Student: A tyrosine on one strand of our target, the phosphocarrier protein HPr, stands out in a site that also holds several aspartates and a partly hydrophobic helix.

The target sequence is MKIRLNDSTDATEIVSIANRFKNCDIDAQFGRYVIDLKSILGVLSFGLPKDIDINIMGPEIDIEIFNKAIKKWRV

The starting minibinder, 85 residues long, is SGFRRMVETFLELLERESPEAARKLRRILREAGDYDEEAVFEKLKEIVREMERDNPEYRGRIDRAVRRRNPMGLVQLYAEIEAAQ

Computed backbone of the complex, before any changes:
């Protein structure tokens, strides 16, 4: 899913959401660079605003819930 | 370089939260061919594998970063493990 994060408020919120999913690995990717979406420092290191690709791996129910929760940033 | 820019931004942020971890990471990055992406990957892979011995809860995440040849993932893992010490 491709999303747009505009500022540190967006980053803080999405990192908080990601940390609710203990059984999931969640990647944020820009170009060939990948960081853990659960890390606020990693997310901010992209330099916001930025369009990033989010990939979640884990139980299907968690993937569905997570993707719905971040849909408001979808581009 | 996009890798160097991301790592330098990461270091600036890390310095505010864990100055010692940031200082150690900067040294590692300079010694890894002055932020050379492949050299950073190989050097941090060695270092975080050693850190794994005392921090086994990170094994799964370390394995994934190594399998994907993800230098930013290793930068992030090093900083997380080091700051937790």
């Amino acid at each position: 899913m491709k999303i747009r994060l505009n500022d540190s408020t967006d980053a803080t919120e999405i990192v908080s959401i990601a940390n609710r999913f203990k059984n999931c690995d969640i990647d944020a990717q820009f170009g060939r660079y990948v960081i853990d979406l659960k890390s606020i420092l990693g997310v901010l290191s992209f330099g916001l605003p930025k369009d990033i690709d989010i990939n979640i791996m884990g139980p299907e129910i968690d993937i569905e819930i997570f993707n719905k929760a971040i849909k408001k940033w979808r581009v | 370089s996009g890798f160097r820019r991301m790592v330098e931004t990461f270091l600036e942020l890390l310095e505010r939260e864990s100055p010692e971890a940031a200082r150690k990471l900067r040294r590692i990055l300079r010694e890894a061919g002055d932020y050379d992406e492949e050299a950073v990957f190989e050097k941090l892979k060695e270092i975080v594998r050693e850190m794994e011995r005392d921090n086994p809860e990170y094994r799964g995440r370390i394995d994934r970063a190594v399998r994907r040849r993800n230098p930013m993932g290793l930068v992030q893992l090093y900083a997380e493990i080091e700051a937790a010490q």

How do they meet?

Tutor: All structures and outcomes here come from computation, not from measurements of binding. That tyrosine, target Y33, touches the binder's first helix, which also lies along target L41 to F46. Arginines on the binder's fourth helix face the aspartates.

Student: The first mutant swaps T to R at position 9 and I to V at position 47. Binder T9 touches target S45, while I47 has no lasting contact. What happens?

Tutor: The pair is predicted to boost binding and is kept. R9 hydrogen-bonds to the backbone of target S45 and F46 and reaches G47. Its length probably helps, though the two swaps are not separated.

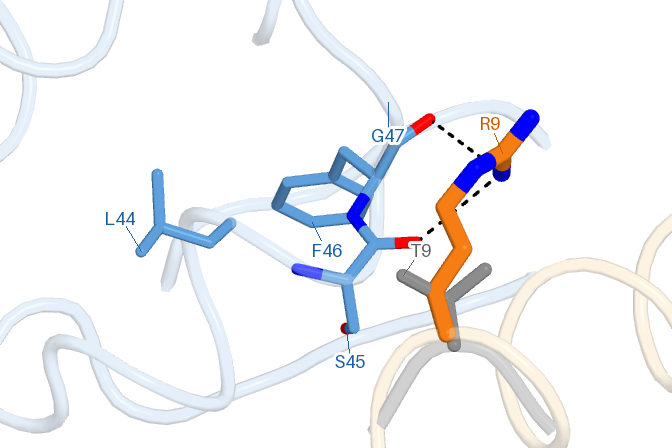
T to R at position 9, with the old side chain gray, the new one orange, and target L44, S45, F46 and G47 blue. Dashes in these pictures mark polar contacts in a single prediction; the text goes by what most predictions agree on, which may be fewer bonds.

Student: What about G to R at position 60, where the glycine in helix 4 makes no steady contact?

Tutor: It ranks higher and carries forward. R60 forms a salt bridge with target D25, which likely explains the gain.

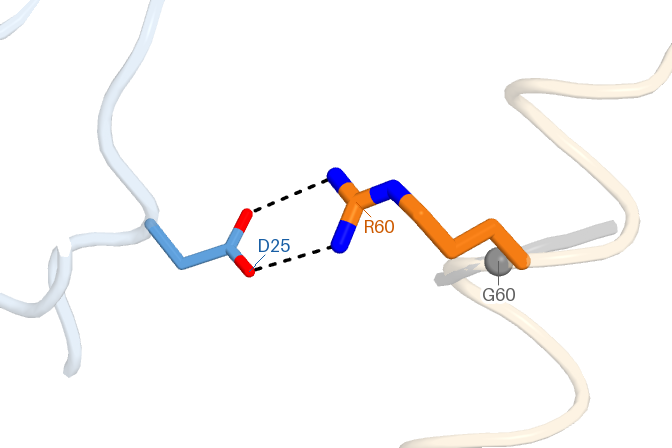
G to R at position 60, beside target D25.

Student: Next come M to E at position 6 and P to A at position 71. M6 rests against target Y33, S45 and F46; P71 has no stable target partner.

Tutor: This mutant ranks far lower and is dropped. The binder shifts, E6 retains only target Y33, and binder F3 loses its hold on that tyrosine. A charge probably suits this aromatic patch poorly.

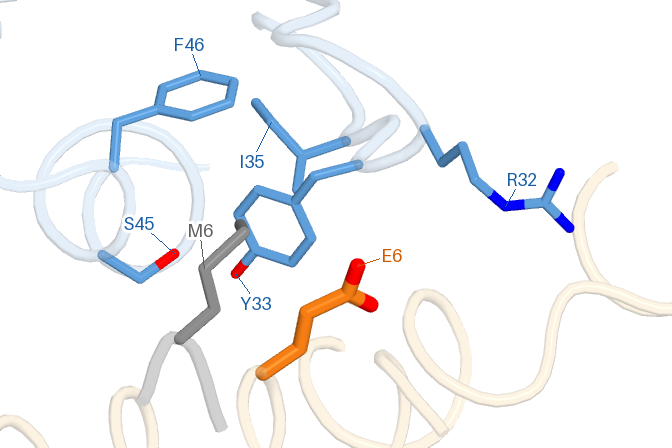
M to E at position 6, with target Y33, S45 and F46.

Student: And V to A at position 7 with Q to E at position 76? V7 lacks steady contact, while Q76 hydrogen-bonds to the backbone of target D36 and touches S39.

Tutor: Together they boost predicted binding, so both stay. E76 keeps the backbone bond, adds a hydrogen bond to target S39 and touches I35. A carboxylate may be the better acceptor here.

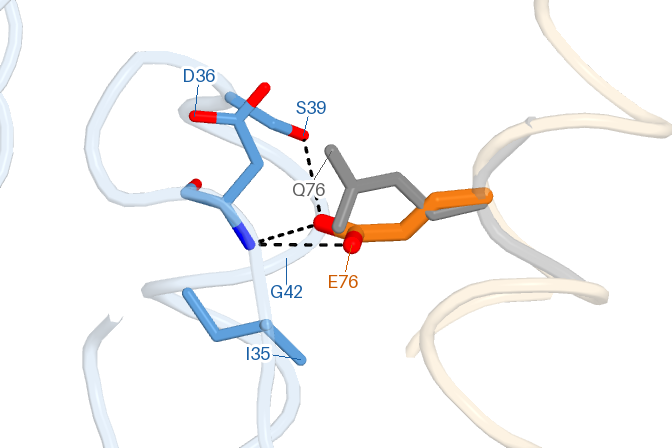
Q to E at position 76, near target I35, D36 and S39.

Student: Binder N70, in a loop, hydrogen-bonds to the backbone of target V34. How does N to I at position 70 fare?

Tutor: It ranks far lower, and N70 stays. The binder can no longer be placed reliably. Isoleucine's side chain cannot make that hydrogen bond, which suggests the bond is an anchor.

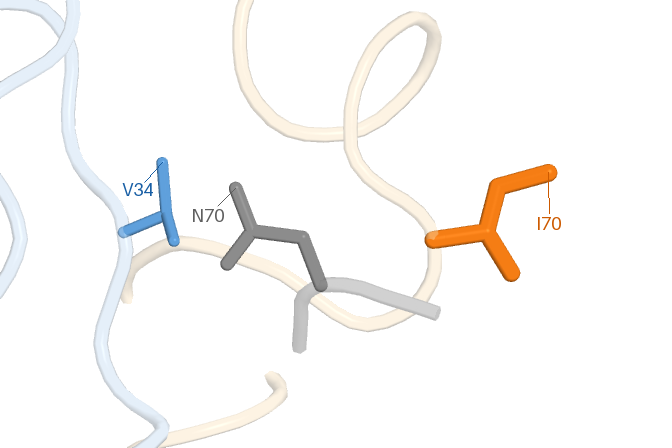
N to I at position 70, beside target V34.

Student: Consider R to E at both positions 9 and 68. R9 bonds to the backbone of target S45 and F46, and R68 pairs with target D27.

Tutor: Predicted binding diminishes sharply, so both arginines remain. E9 merely touches target S45, and E68 puts negative charge beside target D27. Either change could account for the drop.

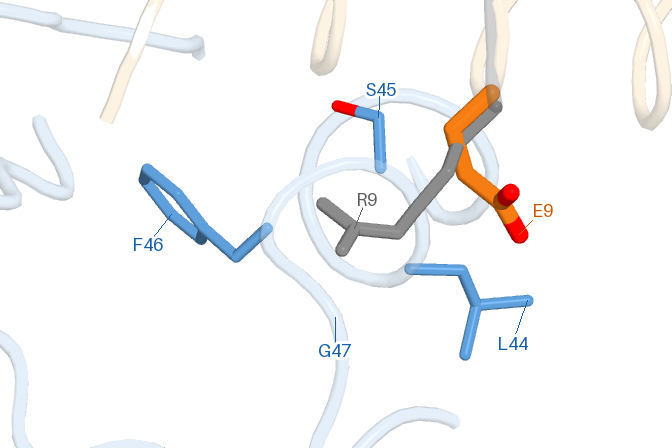
R to E at position 9, with target L44, S45, F46 and G47.

Student: What of R to K at position 60, where the arginine pairs with target D25?

Tutor: That ranks lower than the best design so far and is set aside. Lysine keeps the charge but makes no steady contact, so arginine's reach and forked tip seem to matter.

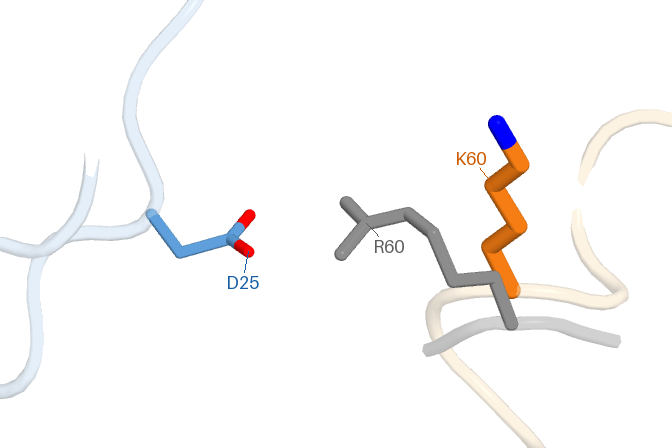
R to K at position 60, beside target D25.

Student: Now take M to L at position 6, F to Y at position 10 and E to A at position 52. M6 touches target Y33 and F46, F10 covers target L41, G42 and S45, and E52 has no regular contact.

Tutor: This ranks higher and becomes the best design so far. Y10 keeps the same partners, while binder L6 and L13 each add target S45. Packing may be snugger, but no single swap can take the credit.

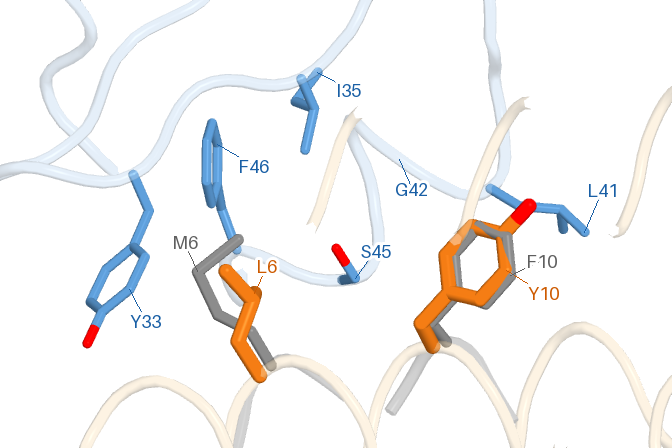
M to L at position 6 and F to Y at position 10, with target Y33, L41, G42, S45 and F46.

Student: Suppose we swap R to T at position 9 and Y to I at position 10. R9 bonds to the target backbone, and Y10 lies over target L41, G42 and S45.

Tutor: The mutant ranks far lower and is discarded. Both new residues touch only target S45, and binder L14 loses target L41. The shorter side chains apparently cannot span this helix.

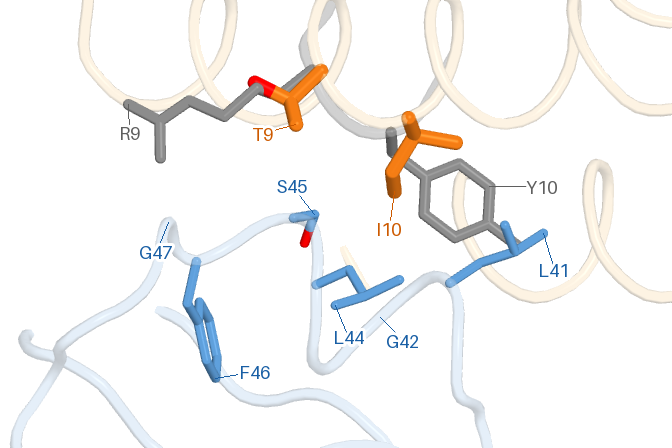
R to T at position 9 and Y to I at position 10, with target L41, G42, S45 and F46.

Student: What about F to L at position 41, D to E at position 54 and E to M at position 82? None of these binder residues steadily touches the target.

Tutor: The ranking is essentially unchanged, and the swaps are not adopted. The new residues make no lasting contact either, which may be why.

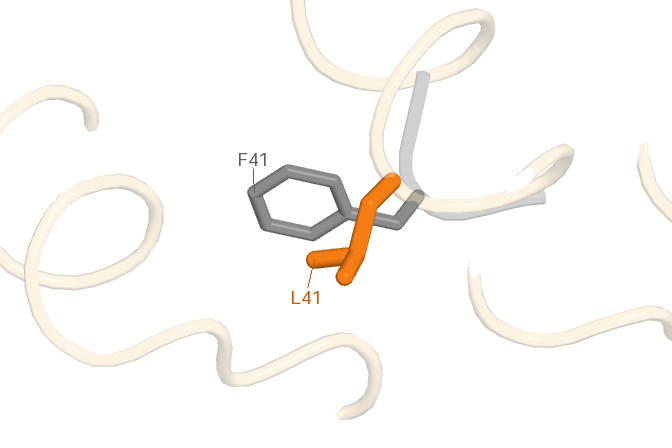
F to L at binder position 41, with no target residue near enough to show.

Student: Then come R to Y at position 9, L to F at position 14 and E to L at position 37. R9 bonds to the target backbone, L14 touches target L41, and E37 pairs with target R32.

Tutor: These are predicted to diminish binding greatly, and none is kept. No dependable bound arrangement emerges. Lost polar bonds or crowding might be responsible.

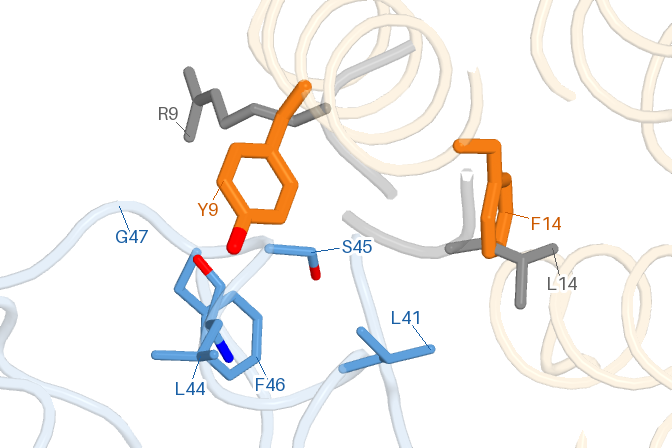
R to Y at position 9 and L to F at position 14, with target L41, L44, S45 and F46.

Student: How about L to G at position 14, R to K at position 60 and R to M at position 64? L14 meets target L41, both arginines pair with target D25, and R64 also reaches target D27 and M57.

Tutor: It ranks far lower and is dropped. Its placement is uncertain, plausibly because hydrophobic packing and salt bridges weaken together. Glycine may also loosen the first helix.

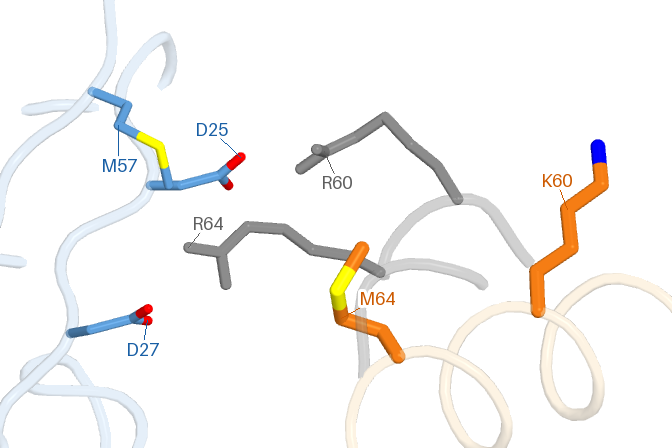
R to M at position 64 and R to K at position 60, with target D25, D27 and M57.

Student: And G to R at position 2 with R to E at position 9? G2 grazes target Y33, while R9 bonds to the backbone of target S45 and F46.

Tutor: Predicted binding is much diminished, so neither stays. R2 leans on target Y33, but binder F3 loses its hydrogen bond there, and E9 lacks arginine's backbone bonds. Glutamate cannot donate to backbone carbonyls, a likely part of the cost.

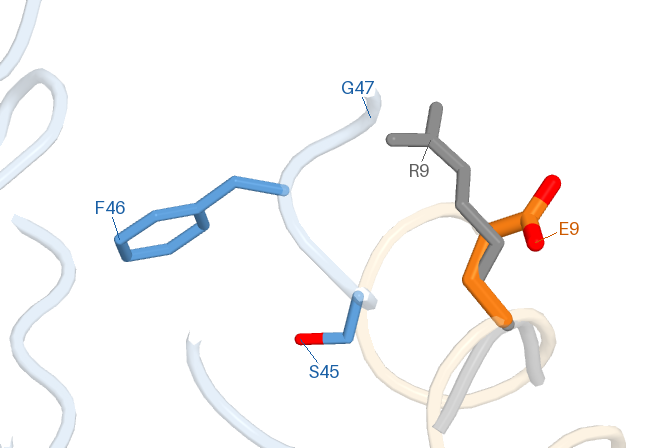
R to E at position 9, with target S45, F46 and G47.

Student: In helix 5, M72 rests on target I35 and G73 brushes target V34. What follows from M to W at position 72 and G to I at position 73?

Tutor: The mutant ranks far lower and is set aside. The prediction finds no convincing fit, perhaps because there is too little room for the added bulk.

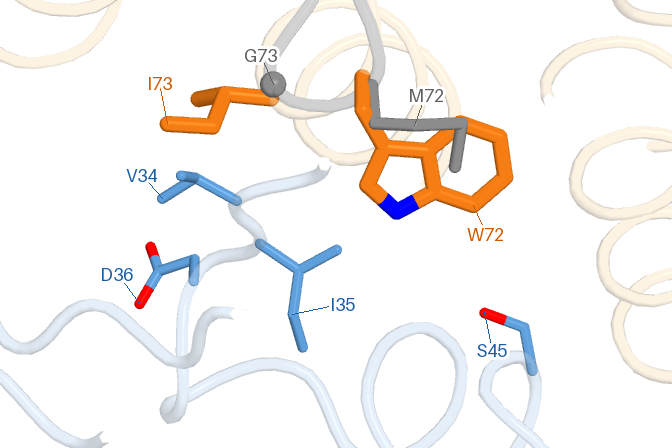
M to W at position 72 and G to I at position 73, with target V34, I35, D36 and S45.

Student: Take Y to I at position 10, E to Y at position 37 and R to H at position 60. Y10 covers target L41, G42 and S45; E37 and R60 pair with target R32 and D25, respectively.

Tutor: It ranks far below the best design so far, which stands. I10 reaches only target S45, Y37 skims target R32 and Y33, and H60 hydrogen-bonds to target D25. Reduced packing and two lost salt bridges could each contribute.

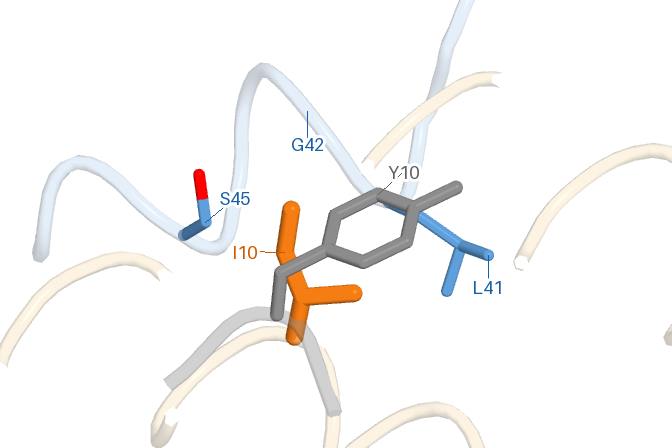
Y to I at position 10, with target L41, G42 and S45.

Student: What about F to L at position 41, E to R at position 46 and P to A at position 71, all binder positions without steady target contact?

Tutor: The trio ranks higher and is kept. None of the new residues engages the target, and binder E80 now sits near the like charge of target D36. The contacts do not explain this gain.

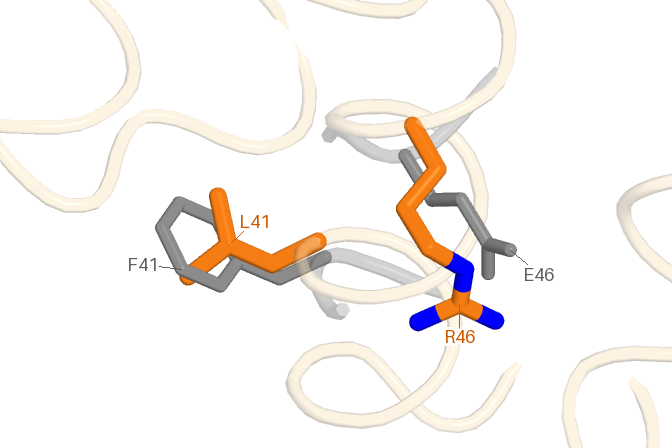
F to L at binder position 41 and E to R at position 46, with no target residue near enough to show.

Student: Which design is best overall?

Tutor: That last mutant, which ranks far higher than the start and has a confidently predicted interface.

Its sequence is SGFRRLAERYLELLERESPEAARKLRRILREAGDYDEEAVLEKLKRVVREMARDNPEYRRRIDRAVRRRNAMGLVELYAEIEAAQ

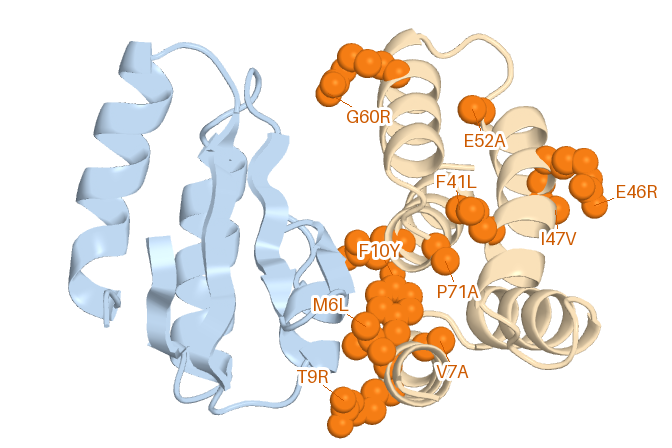
The final complex, with the target pale blue, the binder pale orange, and side chains that differ from the start as orange spheres.

Student: So what does this target want from a binder?

Tutor: Along the binder's first helix, the predictions favor a hydrophobic residue at position 6 against target Y33 and F46, arginine at 9 reaching the backbone at target S45, and an aromatic ring at 10 over target L41 and G42, supported by leucines at 13 and 14. They favor arginines at 60, 64 and 68 facing target D25 and D27, asparagine at 70 for the backbone of target V34, and glutamates at 37 and 76 for target R32 and S39.

They disfavor lysine at 60 and isoleucine at 70. Judging from combined swaps only, they also disfavor negative charge at 6, 9 or 68, isoleucine at 10, and extra bulk at 72 and 73.